Designing a minibinder against a Mycobacteriales phosphohydrolase

How can one small protein cover greasy side chains while also accommodating the charges beside them? That was the problem at this largely helical site on a phosphohydrolase from Mycobacteriales, where aromatic and aliphatic residues lay among arginines and carboxylates. All structures and binding effects here were computed, and none was measured.

Target sequence: MRLVFDVSTPVIANHTVRSYLFARELAAAKGMRYDDEVVFLTCLLHDLGVTEHGAGSQRFEVDGADAAQRFLLSRGVAEERIRTVWEGIALHTSLGLAERFGAEQAVTFFGISLDIDGRERGLLSGEFVERVLQAWPRHDLGYAIADLIARDVAADPRKAPPFTFPALVHGSGITFEDVVANSGWGDRPVTP

Starting binder, 64 residues: MSFLERLIEEAEKEAEKEGLSGVKSLLVLLFATDDPETRERILEIAKKASERDPEARELYKKFV

Backbone model:
């Protein structure tokens, strides 16, 4: 826990904690079995890619996954468990993919998604959610994290590959038509 | 030793060095367990740690 608090702003650190607490409650509501330690590590470490500690030249989900992997290797965590954490972090913005990789990746995605977009909030008691928010305030997370991602992308466009979540947040102008037009294959639109 | 027991011990050690960070860790663990005996242990450790840091004391009061 100390690493996350040392390298993260309160808005990011609180988000990682809420993600874990919500992930546990959603998993219980869904009757899922999972490795609680792996889910804990994945949730707490998942946004290292938007910190100076974890930032690199890749999309923030992958930079964060790589930073978490380096940390867990240094702590002697087994490679199989590190791979599960890496996958959960790398995929945490990829709806439809994360839940196909395993229980821990799915549970992590559910908790993070709820804290971002409110998905499945109705499965949790209102009293529980209210107490979590009082203890771990949001600090306008939705706008704060969008600003962080967009600033990182503006400073290094390699962090927003086309058709990724960082590219969507930044509002980069690359479209799939742009990719096709620049491919060199000379493909043409099928319209008359 | 269970995963939760390891985390409690680590958070207690953290609280001895940096009270606010340690109390934050303990409060996460409080939400992560339903066992009354474990919850009472966590609260006792957090209360002691919170006495050394004004911010930690305010955070502790919000839960108790």
């Amino acid at each position: 826990m100390r690493l996350v608090f040392d390298v993260s702003t309160p808005v990011i650190a609180n988000h990682t904690v809420r993600s874990y607490l919500f992930a546990r409650e959603l998993a219980a509501a869904k009757g899922m079995r999972y490795d609680d330690e792996v889910v804990f590590l994945t949730c707490l470490l998942h946004d290292l890619g938007v910190t100076e500690h974890g930032a690199g030249s890749q999309r923030f989900e992958v930079d964060g996954a790589d930073a978490a992997q380096r940390f867990l290797l240094s702590r002697g965590v087994a490679e199989e468990r590190i791979r599960t954490v890496w996958e959960g972090i790398a995929l945490h913005t990829s709806l439809g993919l994360a839940e196909r990789f395993g229980a821990e990746q799915a549970v992590t995605f559910f908790g993070i998604s709820l804290d971002i977009d409110g998905r499945e909030r109705g499965l949790l008691s209102g009293e529980f959610v209210e107490r979590v928010l009082q203890a771990w305030p949001r600090h306008d997370l939705g706008y704060a994290i969008a600003d962080l991602i967009a600033r990182d992308v503006a400073a290094d466009p390699r962090k927003a590959p086309p058709f990724t979540f960082p590219a969507l947040v930044h509002g980069s102008g690359i479209t799939f038509e742009d990719v096709v037009a620049n491919s060199g294959w000379g493909d043409r639109p099928v319209t008359p | 030793m269970s995963f939760l027991e390891r985390l409690i011990e680590e958070a207690e050690k953290e609280a001895e060095k940096e009270g606010l960070s340690g109390v934050k860790s303990l409060l996460v663990l409080l939400f992560a367990t339903d066992d009354p005996e474990t919850r009472e242990r966590i609260l006792e450790i957090a209360k002691k740690a919170s006495e050394r840091d004004p911010e930690a004391r305010e955070l502790y009061k919000k839960f108790v």

The binder met the target mainly through its first two helices. Each trial was made on, and compared with, the best design so far, called the baseline.

Trial 1. Tyrosine went in place of Arg6, leucine of Ser25, glycine of Ala32 and methionine of Thr33. Arg6 had formed a salt bridge with target Glu37, Ser25 had touched target Met1, Ala32 had met target Tyr20 and Arg24, and Thr33 had grazed that arginine. Against the baseline, the set was predicted to make a poorer binder. No reliable pose emerged; the removed charge and a glycine-loosened helix were both possible causes.

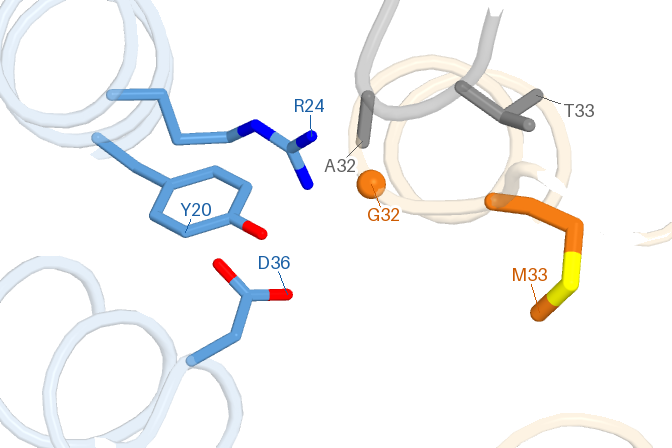
Glycine in place of Ala32 and methionine in place of Thr33 near target Tyr20, Arg24 and Asp36, with old side chains gray, new ones orange and target residues blue. These views use one predicted model apiece and draw its polar contacts as dashes; the text goes by what most predictions agree on, which may be fewer bonds.

Trial 2. Asparagine went in place of Ser21, which had lightly touched target Arg2 and Phe5 from helix 2. As I read the prediction, this was a non-event for binding. Asn21 rested against Phe5 and binder Phe63 reached target Gln134, apparently to little benefit.

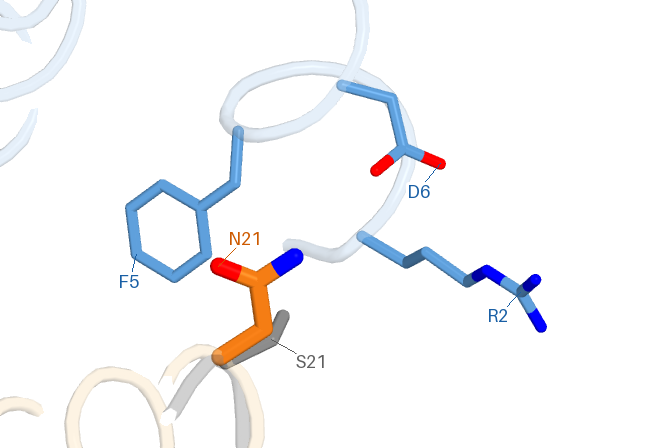
Asparagine in place of Ser21, with target Arg2, Phe5 and Asp6.

Trial 3. Tyrosines went in place of Lys24 and Ser25, and glutamate in place of Ala32. These helix 2 residues had touched target Phe5, Met1, and the Tyr20–Arg24 pair, respectively. The combination was expected to weaken the complex. Its placement was uncertain, perhaps because three bulkier side chains crowded the helix face.

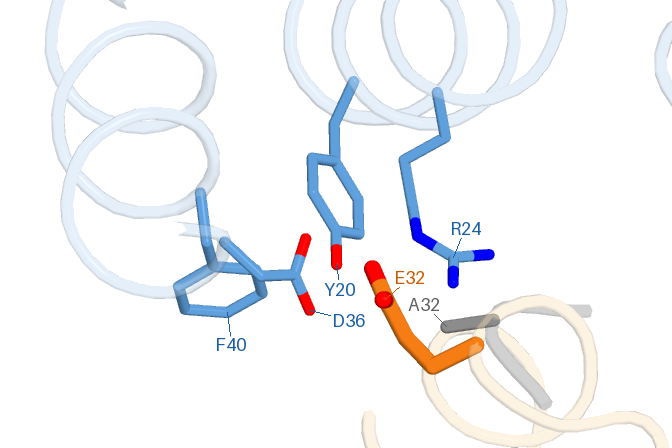
Glutamate in place of Ala32, overlaid on the earlier pose, with target Tyr20, Arg24, Asp36 and Phe40.

Trial 4. Helix 1 received methionine in place of Phe3, lysine in place of Arg6 and glycine in place of Glu14. Phe3 had lain against target Asp36, Glu37 and Phe40, Arg6 had paired with Glu37, and Glu14 had touched target Arg2. The computed variant was less able to bind. It found no dependable pose, and with three contacts altered, none could be blamed alone.

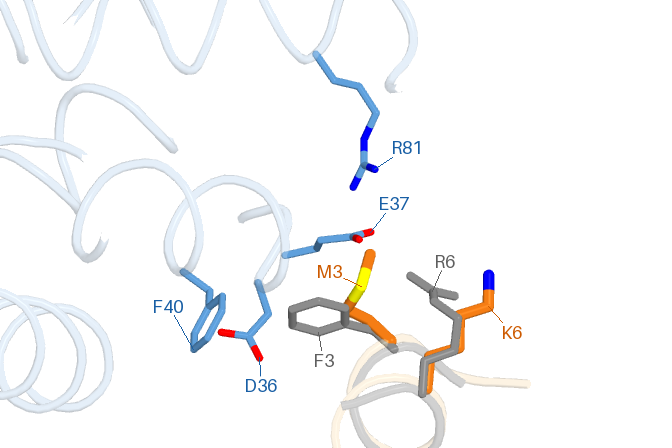
Methionine in place of Phe3 and lysine in place of Arg6, overlaid on the earlier pose, with target Asp36, Glu37 and Phe40.

Trial 5. Aspartate went in place of Glu18, a loop residue near the like charge of target Asp6. Against the baseline, predicted binding was essentially unchanged. Asp18 just reached target Arg2, while binder Ala32 lost its packing against target Arg24; the two shifts may have offset each other.

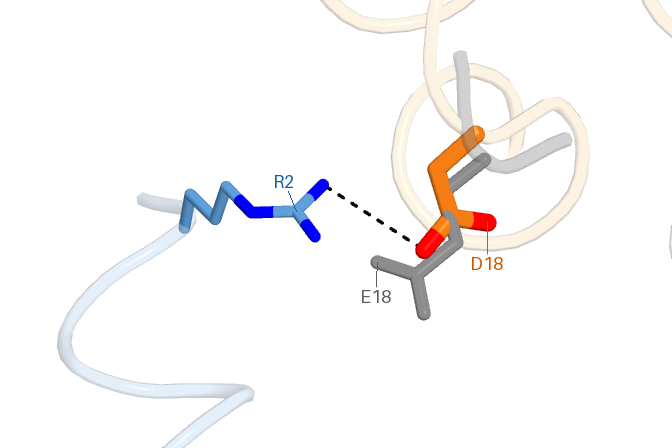
Aspartate in place of Glu18, with target Arg2.

Trial 6. Isoleucine went in place of Phe3, whose ring had covered target Asp36, Glu37 and Phe40. I read this as a loss for predicted binding. The pose became uncertain, suggesting that a branched hydrocarbon could not stand in for a broad, flat ring.

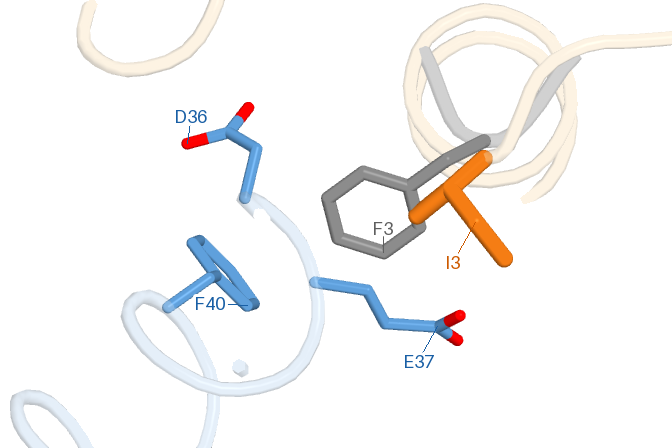
Isoleucine in place of Phe3, overlaid on the earlier pose, with target Asp36, Glu37 and Phe40.

Trial 7. Tyrosine went in place of Phe3, adding a hydroxyl to the ring that had met those same target residues. This was expected to weaken the complex. Again no trustworthy pose resulted, so aromaticity alone seemed insufficient; the hydroxyl may have lacked room or a partner.

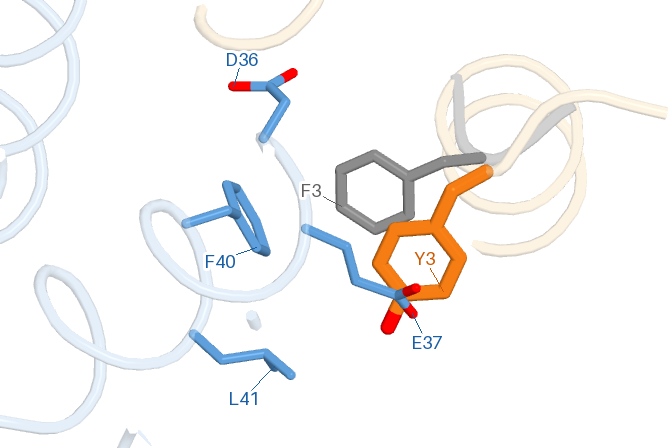
Tyrosine in place of Phe3, overlaid on the earlier pose, with target Asp36, Glu37, Phe40 and Leu41.

Trial 8. Methionine went in place of Phe3, phenylalanine of Arg6 and arginine of Leu27. The first two had shared target Glu37, and Leu27 had brushed target Trp136. The modelled variant was less able to bind. It could not be placed reliably, which was consistent with sensitivity at position 3, although the other replacements might have contributed.

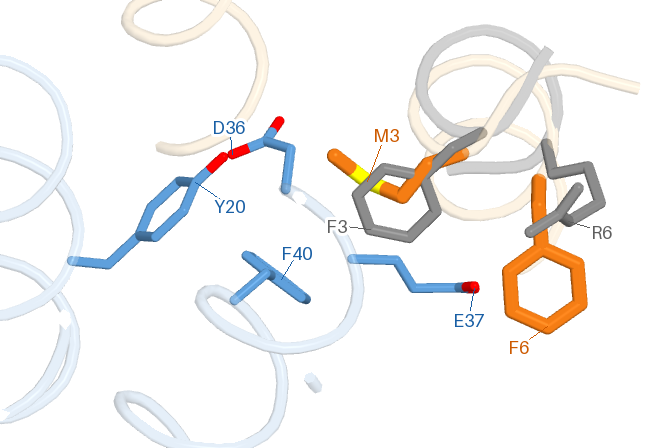
Methionine in place of Phe3 and phenylalanine in place of Arg6, with target Tyr20, Asp36, Glu37 and Phe40.

Trial 9. Asparagine went in place of Ser21, methionine of Ala32, arginine of Glu55 and histidine of Phe63. Ser21 had grazed target Arg2 and Phe5, and Ala32 had met target Tyr20 and Arg24, hydrogen-bonding to the latter through its backbone. In helix 4, Glu55 had lacked a steady partner and Phe63 had touched target Ala135. Against the baseline, the set was predicted to make a better binder, and all four were kept. Asn21 touched Phe5 and hydrogen-bonded to target Asp6, His63 stayed on Ala135, and Arg55 remained unengaged. Met32 lacked the backbone bond but may have covered Tyr20 and Arg24 more fully. No replacement could take sole credit, and Asn21 alone had been neutral.

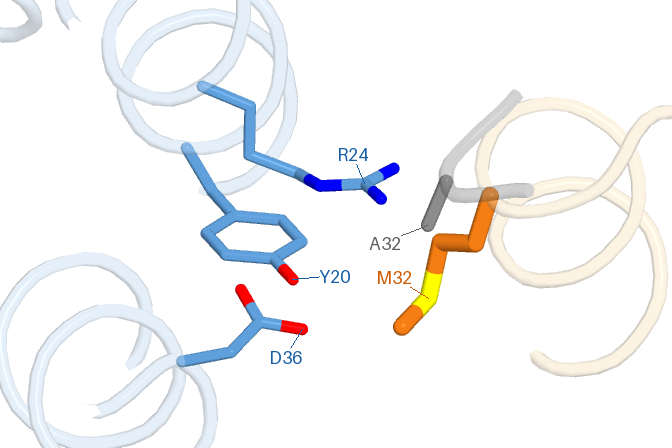
Methionine in place of Ala32, with target Tyr20, Arg24 and Asp36.

Trial 10. Glycine went in place of Leu7, which had rested on target Phe40 from helix 1. I read this as a large loss for predicted binding. No credible pose remained, probably because glycine both removed a hydrophobic contact and destabilized the helix.

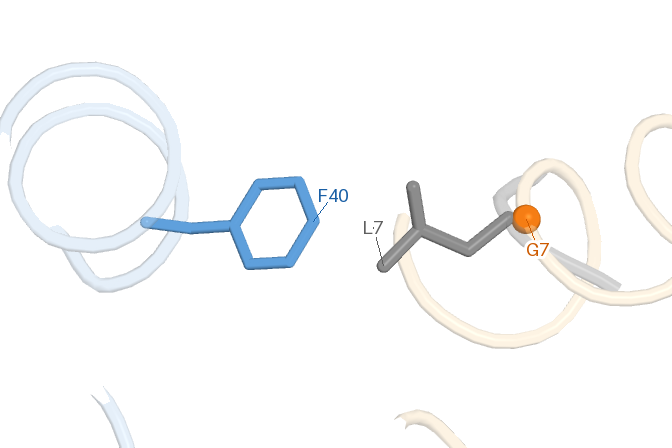
Glycine in place of Leu7, with target Phe40.

Trial 11. Aspartate again went in place of Glu18, which in this baseline had no steady target contact. The replacement was expected to strengthen the complex, and it was kept. Asp18 had no steady partner either, so contacts did not explain the gain. Comparison with trial 5 suggested that a replacement's value could depend on its background.

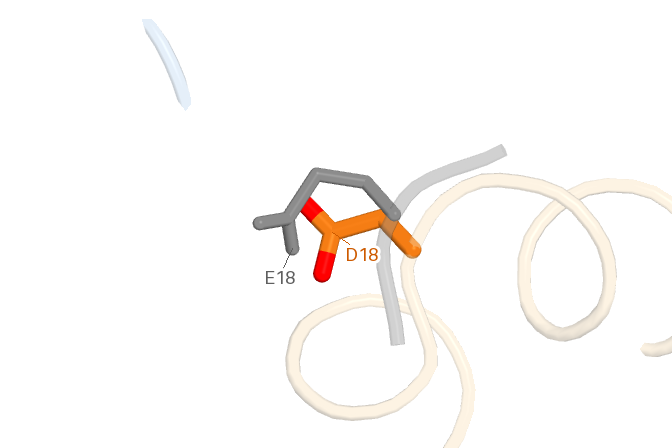
Aspartate in place of Glu18, with no target residue near enough to draw.

Trial 12. Alanine went in place of Ser25, which had touched target Met1. The modelled variant was about as able to bind as before, and the baseline stood. Ala25 kept that contact, so the hydroxyl appeared dispensable.

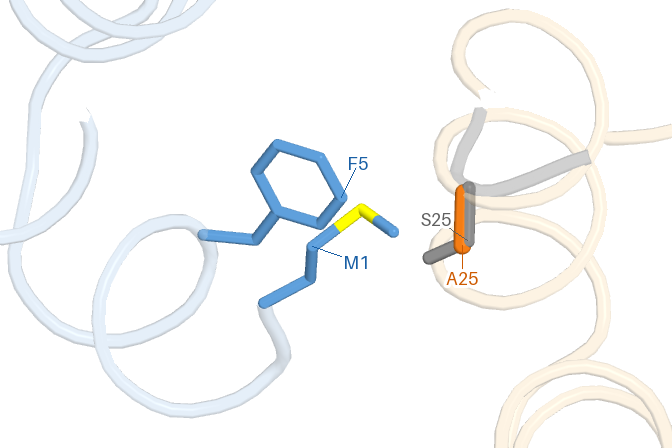
Alanine in place of Ser25, with target Met1 and Phe5.

Trial 13. Leucine went in place of Phe3, the partner of target Asp36, Glu37 and Phe40. Against the baseline, it was predicted to make a far poorer binder. The pose was unreliable, as with isoleucine and tyrosine, suggesting that this spot required phenylalanine's particular shape and nonpolar edge.

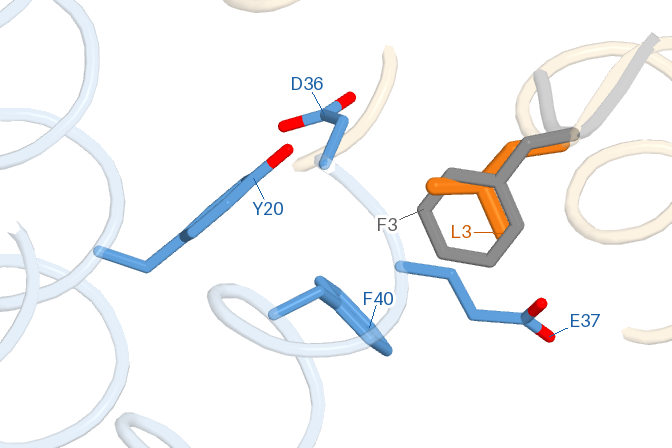
Leucine in place of Phe3, with target Tyr20, Asp36, Glu37 and Phe40.

Trial 14. Arginine went in place of Lys24, alanine of Ser25 and isoleucine of Val64. The first two had touched target Phe5 and Met1, respectively, while the terminal valine had no steady partner. I read the set as a gain for predicted binding, and all three were kept. The partners stayed the same. Binder Arg24 may have stacked better on the Phe5 ring, but it was never tested alone.

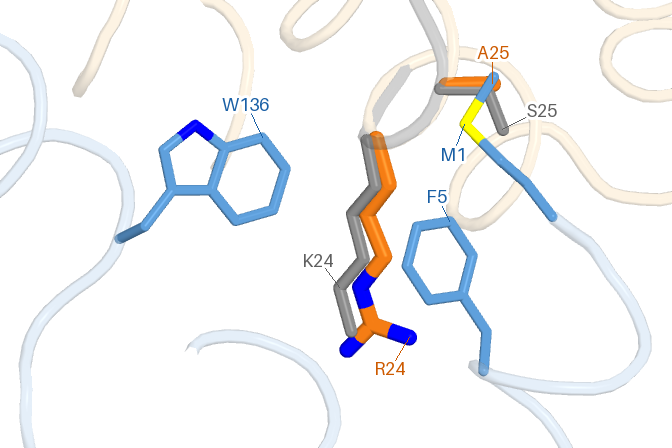
Arginine in place of Lys24 and alanine in place of Ser25, with target Met1, Phe5 and Trp136.

Trial 15. Glutamine went in place of Leu29, which had only skimmed target Met1 from helix 2. This was expected to strengthen the complex, and it joined the baseline. Gln29 made no steady contact. Elsewhere, binder Asp18 gained a salt bridge with target Arg2, Asn21 moved from target Phe5 to Arg2, and Glu14 stopped packing against Arg2. The benefit therefore seemed indirect, perhaps a small repositioning.

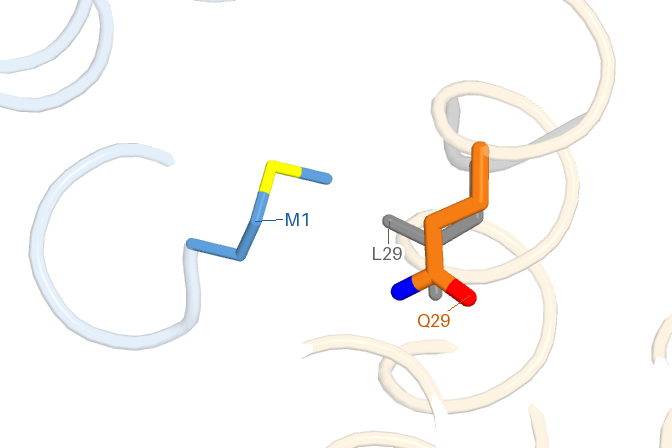
Glutamine in place of Leu29, with target Met1.

Trial 16. Valine went in place of Ala15, glutamate of Lys17 and serine of Gly22. Lys17 had sat near the like charge of target Arg2; the others had no steady partners. The computed variant was much less able to bind. None of the new residues engaged the target. Binder Asn21 and Val28 gained contacts, but Leu7, Ala25 and Leu27 lost target Phe40, Met1 and Trp136, respectively. Changes around the binder's turn may have shifted its helices, outweighing any relief of repulsion.

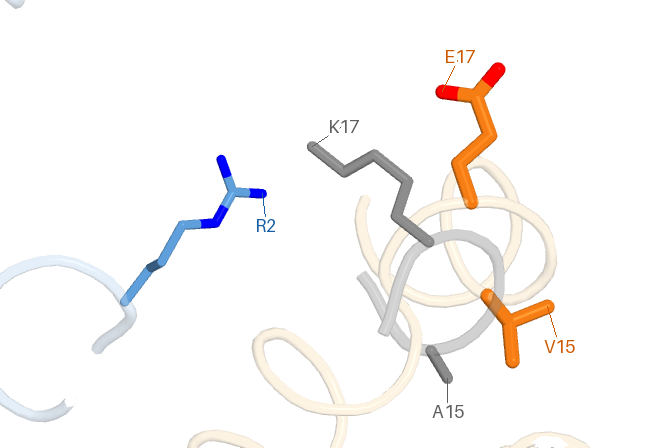
Glutamate in place of Lys17 and valine in place of Ala15, with target Arg2.

Trial 17. Helix 2 received lysine in place of Asn21, methionines in place of Ala25 and Leu27, and leucine in place of Phe31. The first three had touched target Arg2, Met1 and Trp136, respectively, and Phe31 had spanned target Leu21, Arg131, Val132 and Ala135. Against the baseline, the set was predicted to make a poorer binder. Lys21 formed a salt bridge with target Asp6, Met25 added Phe5, and Met27 added Ala135, which Leu31 no longer reached. Binder Asp18 lost its bridge to Arg2, and binder Arg39 approached target Arg131. These costs, inseparable here, apparently outweighed the new contacts.

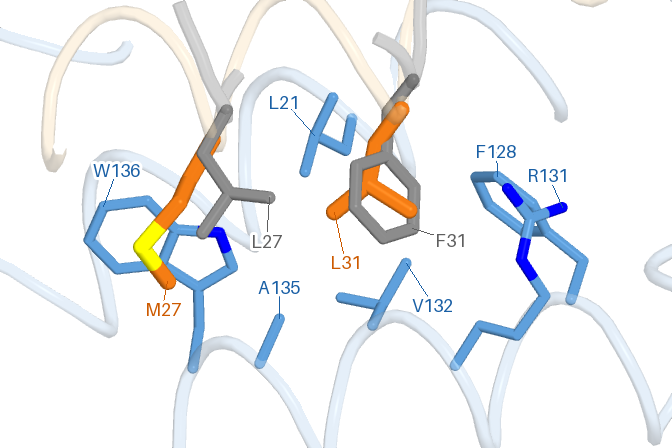
Leucine in place of Phe31 and methionine in place of Leu27, with target Leu21, Phe128, Arg131, Val132, Ala135 and Trp136.

The best design was that of trial 15, carrying the replacements from trials 9, 11, 14 and 15. It was predicted to bind far better than the start, with a confidently modelled interface.

Final binder: MSFLERLIEEAEKEAEKDGLNGVRALLVQLFMTDDPETRERILEIAKKASERDPRARELYKKHI

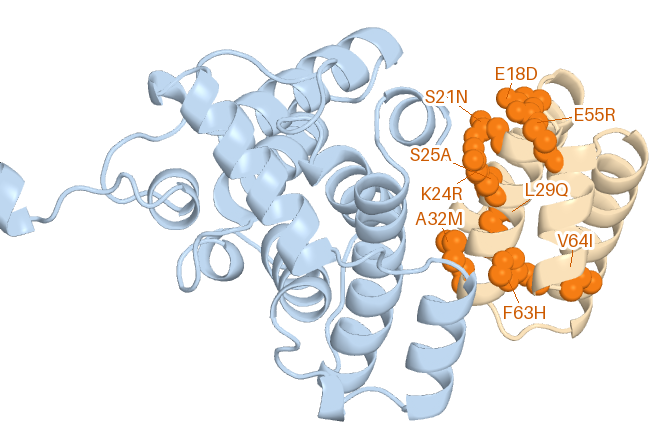
The final complex, with the target pale blue, the binder pale orange and side chains that differ from the start as orange spheres.

The predictions most clearly favored phenylalanine at binder position 3 and a hydrophobic side chain such as Leu7, both against target Phe40. On helix 2, the favored design set Ala25 and Val28 against target Met1, Leu27 and Val28 against Trp136, Phe31 against Leu21 and Val132, and Met32 against Tyr20 and Arg24. Binder Arg24 covered target Phe5. Complementary charges accompanied this packing: binder Arg6 paired with target Glu37, and in the final model both Glu14 and Asp18 paired with target Arg2. Most of these roles were not tested singly, and a polar residue was preferred at peripheral position 29. The predictions argued against replacing Phe3, even conservatively, against glycine at position 7, and, more tentatively, against adding contacts at the expense of established ones.